Designing a minibinder against a HicB-like antitoxin

A site that mixes charged and nonpolar groups poses a chemical problem: covering the nonpolar surface is favorable, but any charge pulled away from water along with it needs a new partner. The target here, a bacterial HicB-like antitoxin domain-containing protein, presented such a mixture across a helix and the neighboring strands and loops. All structures and binding effects below came from computation, not experiment.

Target sequence: MWYCKNVMQSYTYRIIIEPDERNTFHAYVPALPGCHTWGESINQARKNIQDAIDVYIRSLIVDGLDVPQDNGFEFVATVSFTPRTSLKKKSSRRVYA

Starting sequence of the 73-residue minibinder: NKKEIAKKLSPEDKKKYRRMLREPFQSPVEEYKFFKKVMKKIGFSDEEIEKIYLKEVKPPRFIKTYLTKLLLQ

In silico complex, binder last:
């Protein structure tokens, strides 16, 4: 059975951008080892890492290698606590695992 | 414009260099040494390499993206 014979192949990756040194940002892709770039702003790093992903994947395909999929699962969690000086019972938002 | 130049490398060398570019380098110094080595093997002079580096590689692009694009030719 042909699933997507003529459909464009798309790959989705988590991208991490973090401050590296003063006025620079480091971007990397956890599912693509060695796929790193930098930028002088977050927006520049975003553009640069997209370009880096594109050429990284093209290089894998040209070399006949499998393209890794990003199987990572991530959450944004809020953790709340009450200072010791005053304890009031409050419902807190649960963190999903 | 650089497609003709990239063809001066053997397919085996291109594949080897693309693999190395997918791996982390030990330092920025080692990354630059690798850049120069590949560019010299293609046939660029030191003067040409410095010009390309300052114009196209240093801002706002990095060595990995530039060389990988070249080695995909």
């Amino acid at each position: 059975m042909w699933y997507c014979k003529n459909v464009m192949q798309s790959y989705t990756y988590r991208i991490i951008i973090e401050p590296d040194e003063r006025n620079t940002f480091h971007a990397y892709v956890p599912a693509l080892p060695g796929c790193h770039t930098w930028g002088e702003s977050i927006n520049q790093a975003r553009k640069n890492i997209q370009d880096a992903i594109d050429v990284y994947i093209r290089s894998l395909i040209v070399d006949g290698l499998d393209v890794p999929q990003d199987n990572g699962f991530e959450f944004v969690a809020t953790v709340s606590f009450t200072p010791r000086t005053s304890l009031k019972k409050k419902s807190s938002r649960r963190v999903y695992a | 414009n650089k497609k003709e130049i990239a063809k001066k490398l053997s397919p085996e060398d291109k594949k080897k260099y693309r693999r190395m570019l997918r791996e982390p380098f030990q330092s920025p110094v080692e990354e630059y040494k690798f850049f120069k080595k590949v560019m010299k093997k293609i046939g660029f002079s030191d003067e040409e390499i410095e010009k390309i580096y300052l114009k196209e590689v240093k801002p706002p692009r990095f060595i990995k993206t530039y060389l990988t694009k070249l080695l995909l030719q």

In the starting model, binder helix 2 set K15 against target D63, while binder R18 and R22 both formed salt bridges with that aspartate. From helix 5, binder T68, K69 and L72 lay along target D51, V55, R58, S59 and V62. Binder P24 and K64 met the target loop at G34. Both chains had an arginine numbered 22, so keep the two apart. Each trial was made from, and compared with, the best design so far, called the incumbent.

Trial 1 combined F62E, K64S and T68D, and its predicted affinity came out behind the starting design's. Binder F62 had grazed target T37, W38 and N48, binder K64 had hydrogen-bonded to the backbone of target G34, and binder T68 had rested on target V55. The variant could not be placed reliably on the target, and no single mutation could be blamed.

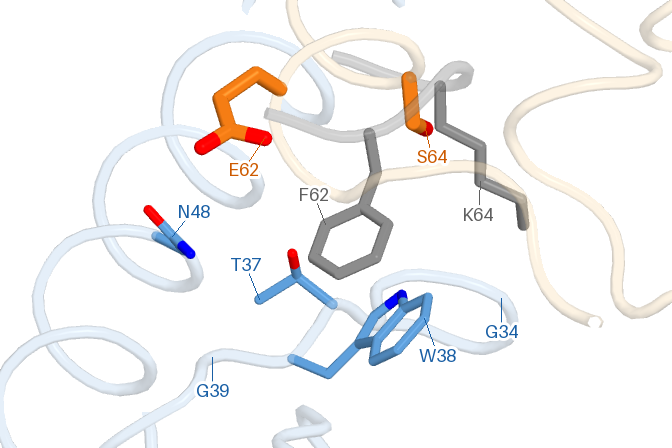
F62E and K64S near target G34, T37, W38 and N48, with old side chains gray, new ones orange and target residues blue. Here and below, any dashes link polar atoms that lie close in one sampled model; the description keeps to bonds found in a majority of the models.

Trial 2, K69E, was predicted to favor complex formation. The lysine had formed a salt bridge with target D51 and leaned on target V55. The glutamate kept only the V55 contact, and binder L72 now reached that valine too. An exposed salt bridge often contributes little, so the added packing may have outweighed its loss. This variant became the incumbent.

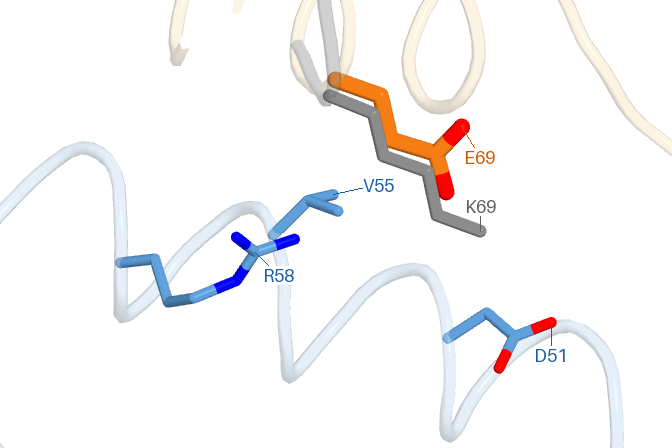
K69E beside target D51, V55 and R58.

In trial 3, the P28R change within the binder left its computed affinity about the same. The proline, in helix 3, had had no steady partner. Arginine formed a salt bridge with target D20 but also lay against the like charge of target R22. Elsewhere, binder T65 met target V55, and binder R22 lost a backbone hydrogen bond with target Y56. Gains and costs may have canceled, and the incumbent stayed.

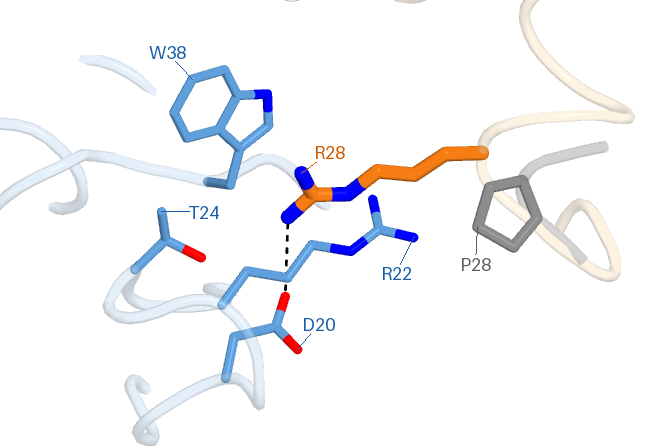
P28R with target D20, R22, T24 and W38.

Trial 4 made E23Q, P28R and V29E: predicted binding improved over the incumbent. Binder R28 again paired with target D20, now also hydrogen-bonding to target T24 and packing against target W38. Binder position 29, previously without a partner, gained a salt bridge to target R22, while binder position 23 still only brushed target G34. The side effects of trial 3 recurred, and binder L72 left target V55.

Since P28R alone had been neutral, binder E29 plausibly eased the repulsion between binder R28 and target R22, although a contribution from E23Q was not excluded. All three mutations were carried forward.

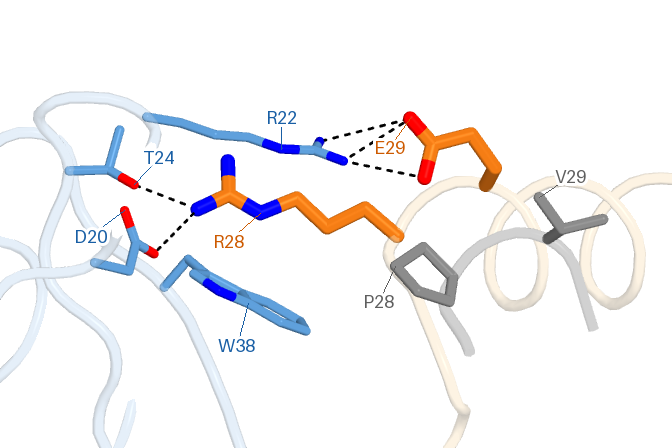
P28R and V29E with target D20, R22, T24 and W38.

Given E31W in trial 5, the binder was expected to bind the target far worse. The glutamate in helix 3 had only skimmed target W38, and the tryptophan found no lasting contact, although binder L72 regained target V55. These contacts did not explain so large a loss. E31 was kept.

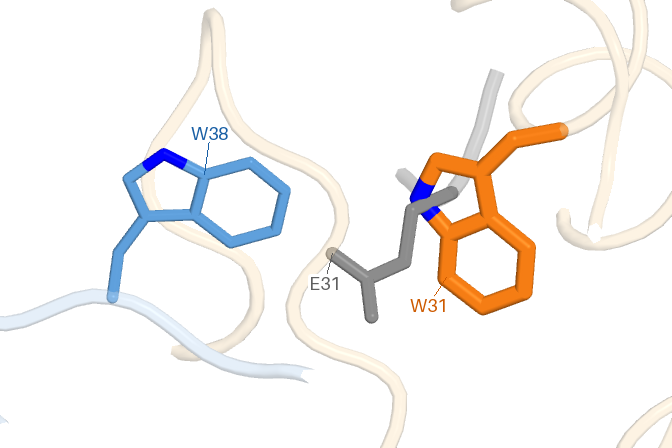
E31W near target W38.

Trial 6 tested R22S, whose modelled affinity fell far behind the incumbent's. Binder R22 had packed against target Y56 and L60, hydrogen-bonded to both the side chain and backbone of target S59, and paired with target D63. Arginine can do all this because its long nonpolar stem ends in a charged group rich in hydrogen-bond donors. Serine offers neither the reach nor the charge, which probably explains why no dependable complex emerged.

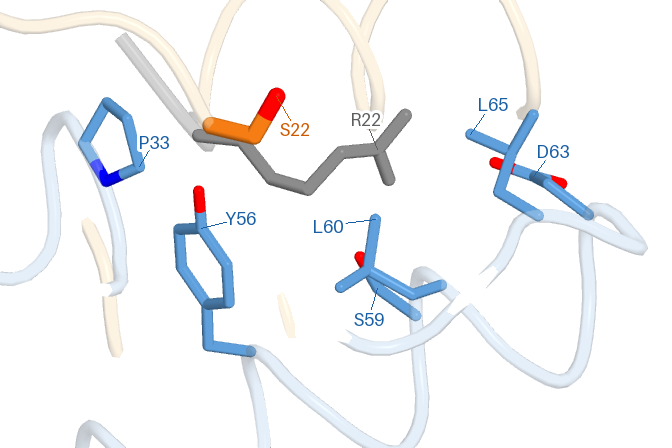
Binder R22S amid target Y56, S59, L60 and D63.

In trial 7, K15Y, R22V and R28Y together were predicted to strongly disfavor complex formation. They removed positive charges that had faced target D63 and D20, and the binder's placement became uncertain. After trial 6, losing binder R22 looked a sufficient cause, but the tyrosines were not tested separately. The incumbent stood.

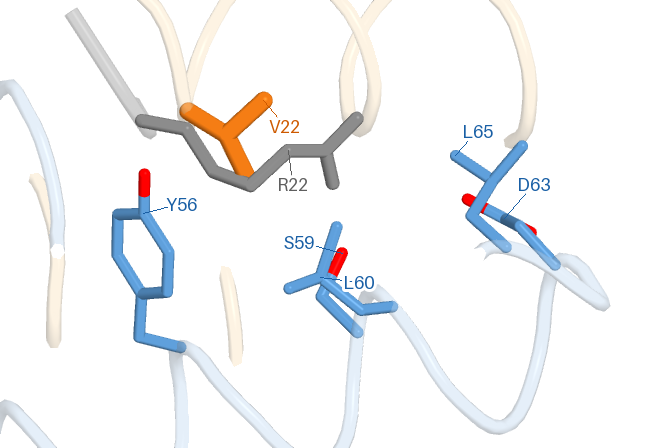
Binder R22V amid target Y56, S59, L60 and D63.

Trial 8 introduced R18K, E29P and L72F, which greatly decreased the binder's computed affinity. Binder R18 had engaged target S59 and D63, binder E29 had paired with target R22, and binder L72 had nestled against target R58, S59 and V62. No trustworthy arrangement was found for the variant. Lysine's shorter reach, proline's lack of charge and phenylalanine's bulk were all possible causes, and none of the three was kept.

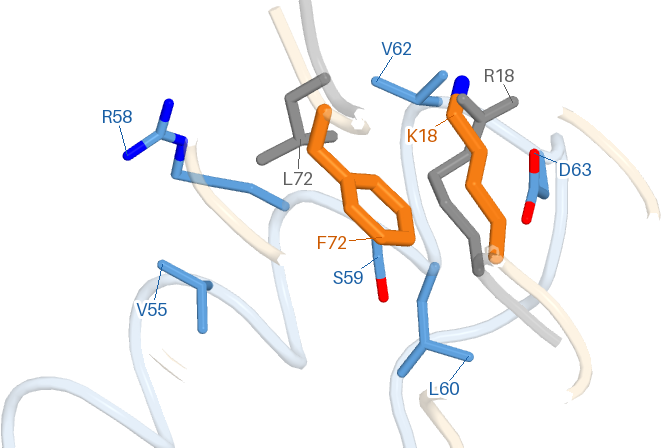
L72F and R18K, overlaid on the earlier design's pose, near target V55, R58, S59, V62 and D63.

Trial 9 made P24Y, R28N and L72W: predicted binding deteriorated sharply, and the variant was set aside. Large rings replaced the binder's proline at target G34 and its leucine on the target helix, while asparagine could not supply a salt bridge to target D20. Crowding and lost charge pairing were reasonable suspects, but the modelled complex was too uncertain to check either.

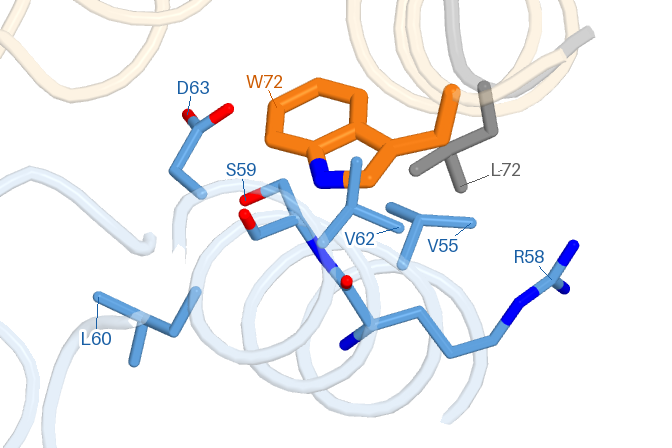
L72W, overlaid on the earlier design's pose, near target V55, R58, S59 and V62.

Given P60G in trial 10, the binder was expected to bind about as well as before. This loop proline had lightly touched target N48, and glycine did no more than graze target Q44 and N48. There was apparently little to gain or lose, and the mutation was not adopted here.

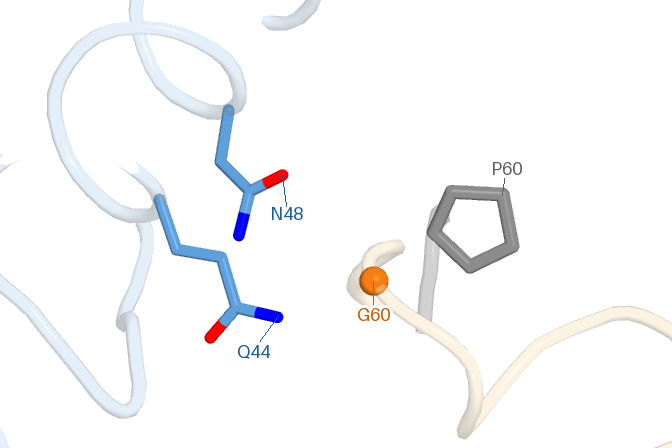
P60G near target Q44 and N48.

In trial 11, the predicted affinity of the R28M variant came out behind the incumbent's. Methionine retained none of the arginine's contacts with target D20, T24 and W38, and binder E69 also slipped off target V55. A long neutral side chain avoids repelling target R22, so the loss suggested that arginine's interactions more than paid for that repulsion in this setting. Binder R28 stayed.

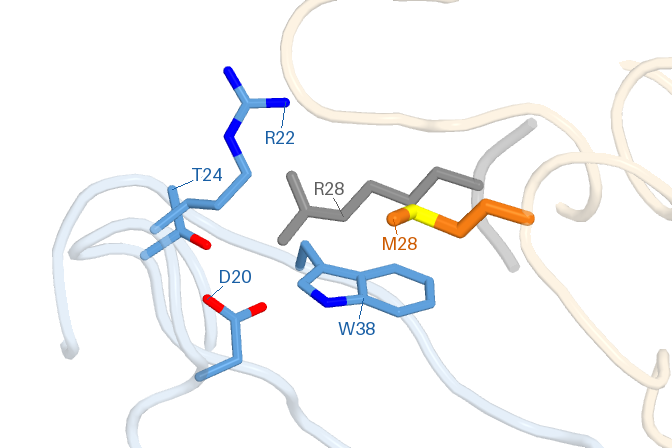
R28M with target D20, R22, T24 and W38.

Trial 12 brought F34Q, P60G and F62G, which together were predicted to favor complex formation. Binder position 34, in helix 3, had no steady contact before or after, and binder position 60 still just brushed target N48. Binder F62 had by now been packing against target W38, a contact that glycine gave up. The gain appeared next door, where binder R61 made a backbone hydrogen bond with target T37 and settled against target D51 in a salt bridge.

Glycine permits backbone angles that other residues resist, so having one on each side may have let R61 turn toward the target. P60G alone had been neutral, but the other two mutations were never isolated. All three entered the new incumbent.

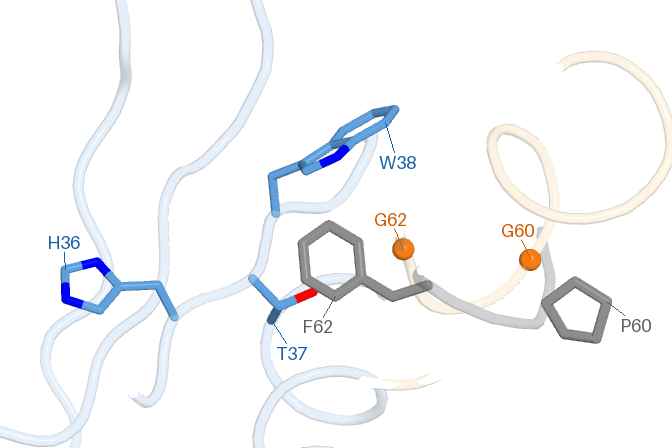
F62G and P60G near target H36, T37 and W38.

In trial 13, the P24D, R28D and T68W changes decreased the binder's computed affinity. Binder D24 exchanged proline's packing for hydrogen bonds to target H36 and the target G34 backbone, and binder W68 reached target S59 as well as V55. However, binder D28 lost all of the arginine's contacts, perhaps repelled by target D20. Binder R61 lost its bond to target T37 and its packing against target D51, and binder T65 left target V55. The losses seemed to outweigh the new contacts, and the incumbent remained.

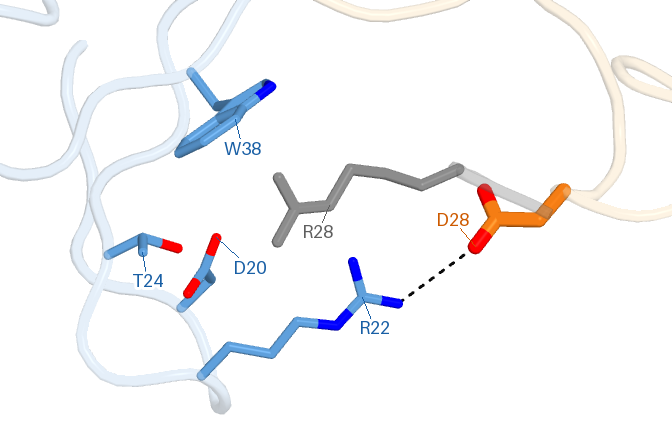
R28D with target D20, R22, T24 and W38.

Trial 14 made D13E: predicted binding held roughly steady. Neither acid at this helix 2 position engaged the target consistently. Binder T65 picked up a contact with target D51 while binder R61 lost its hydrogen bond with target T37, possibly an even exchange. D13 was retained.

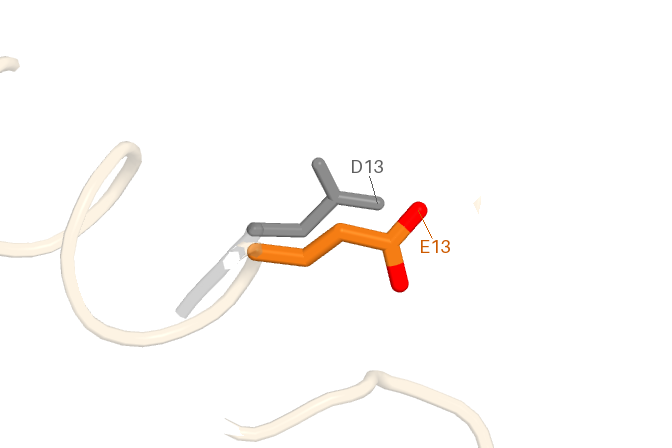
D13E, with no target residue close enough to be drawn.

Given R18M, L21Y and P24A in trial 15, the binder was expected to bind far worse. Methionine could not replace binder R18's salt bridge to target D63. The other mutations altered the surface facing target G34, which binder L21 had skimmed and binder P24 had rested on. With no reliable model of the complex, the lost charge was only a plausible cause, and the incumbent stood.

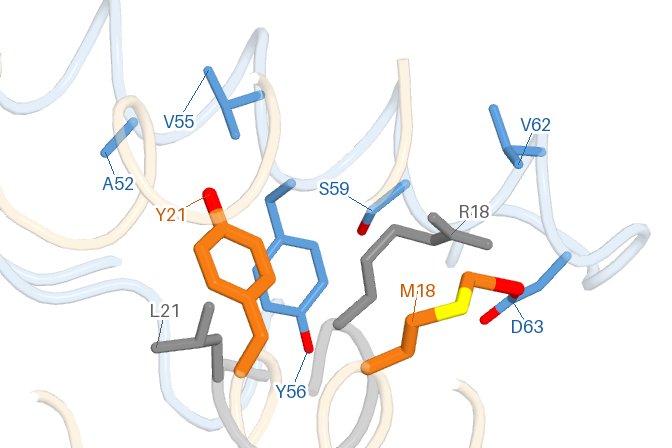
R18M and L21Y near target V55, Y56, S59 and D63.

Trial 16 combined R18A, G60A and L72F, and its modelled affinity came out far behind the incumbent's. It removed an arginine from target D63, replaced a glycine flanking binder R61, and put a rigid ring where leucine had fitted against target V55, R58, S59 and V62. The variant could not be positioned with confidence and was dropped. As in trial 8, positions 18 and 72 changed together, so their effects could not be separated.

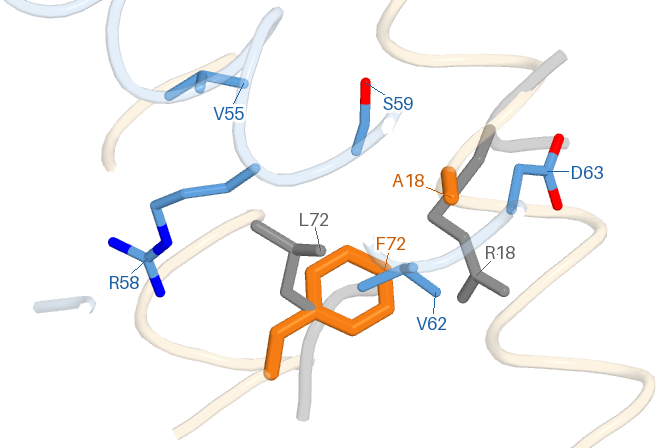
L72F and R18A near target V55, R58, S59, V62 and D63.

In trial 17, R18K, E29V and T68D were predicted to strongly disfavor complex formation and were not kept. Binder K18 preserved the salt bridge to target D63 but lost target S59, and binder V29 no longer paired with target R22. Binder D68 still touched target V55, presumably at the cost of holding a charge against a nonpolar surface.

The surrounding contacts shifted too. Binder K15 and T65 lost their packing, binder P24 moved from target G34 to P33, binder Q23 bonded backbone to backbone with target G34, and binder F25 met target H26. Conserving the charge at position 18 was not enough in this combination.

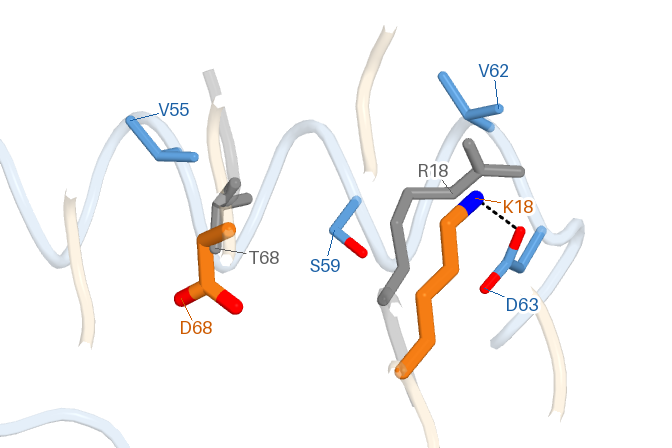
R18K and T68D near target V55, S59, V62 and D63.

The best design overall came from trial 12 and carried E23Q, P28R, V29E, F34Q, P60G, F62G and K69E. It was predicted to bind far better than the start, with a confidently modelled interface.

Final sequence: NKKEIAKKLSPEDKKKYRRMLRQPFQSREEEYKQFKKVMKKIGFSDEEIEKIYLKEVKPGRGIKTYLTELLLQ

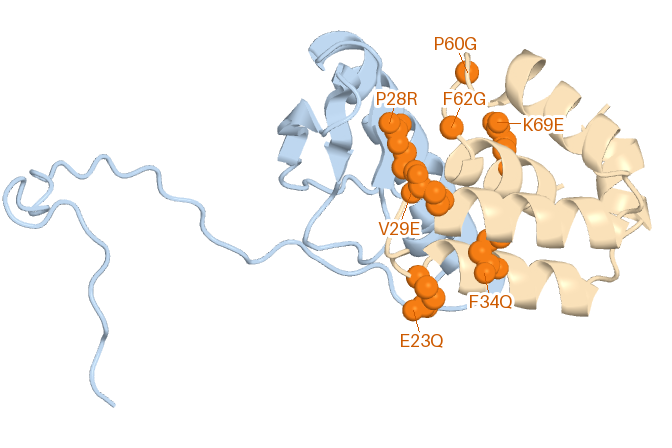
The final complex, with the target pale blue, the binder pale orange and side chains that differ from the start as orange spheres.

The predictions favored a binder that surrounded target D63 with positive side chains. The clearest case was arginine at binder position 22, which also covered target Y56 and L60 and hydrogen-bonded to target S59. Arginine at binder 18, and leucine at binder 72 against the target helix, also appeared preferred, though both were changed only alongside other residues. Binder threonines 65 and 68 covered target V55, while binder P24 and K64 held the target loop at G34.

On the strand side, the predictions favored arginine at binder 28 together with glutamate at 29, complementing target D20 and R22. They also favored a design in which glycines flanked binder R61 as it reached target D51, and glutamate over lysine at binder 69. They argued against shortening binder R22, removing the positive charge at binder 28 or placing tryptophan at binder 31. On the weaker evidence of combined mutations, they also discouraged replacing binder R18 or P24, putting aspartate at binder 68, or fitting an aromatic ring at binder 72.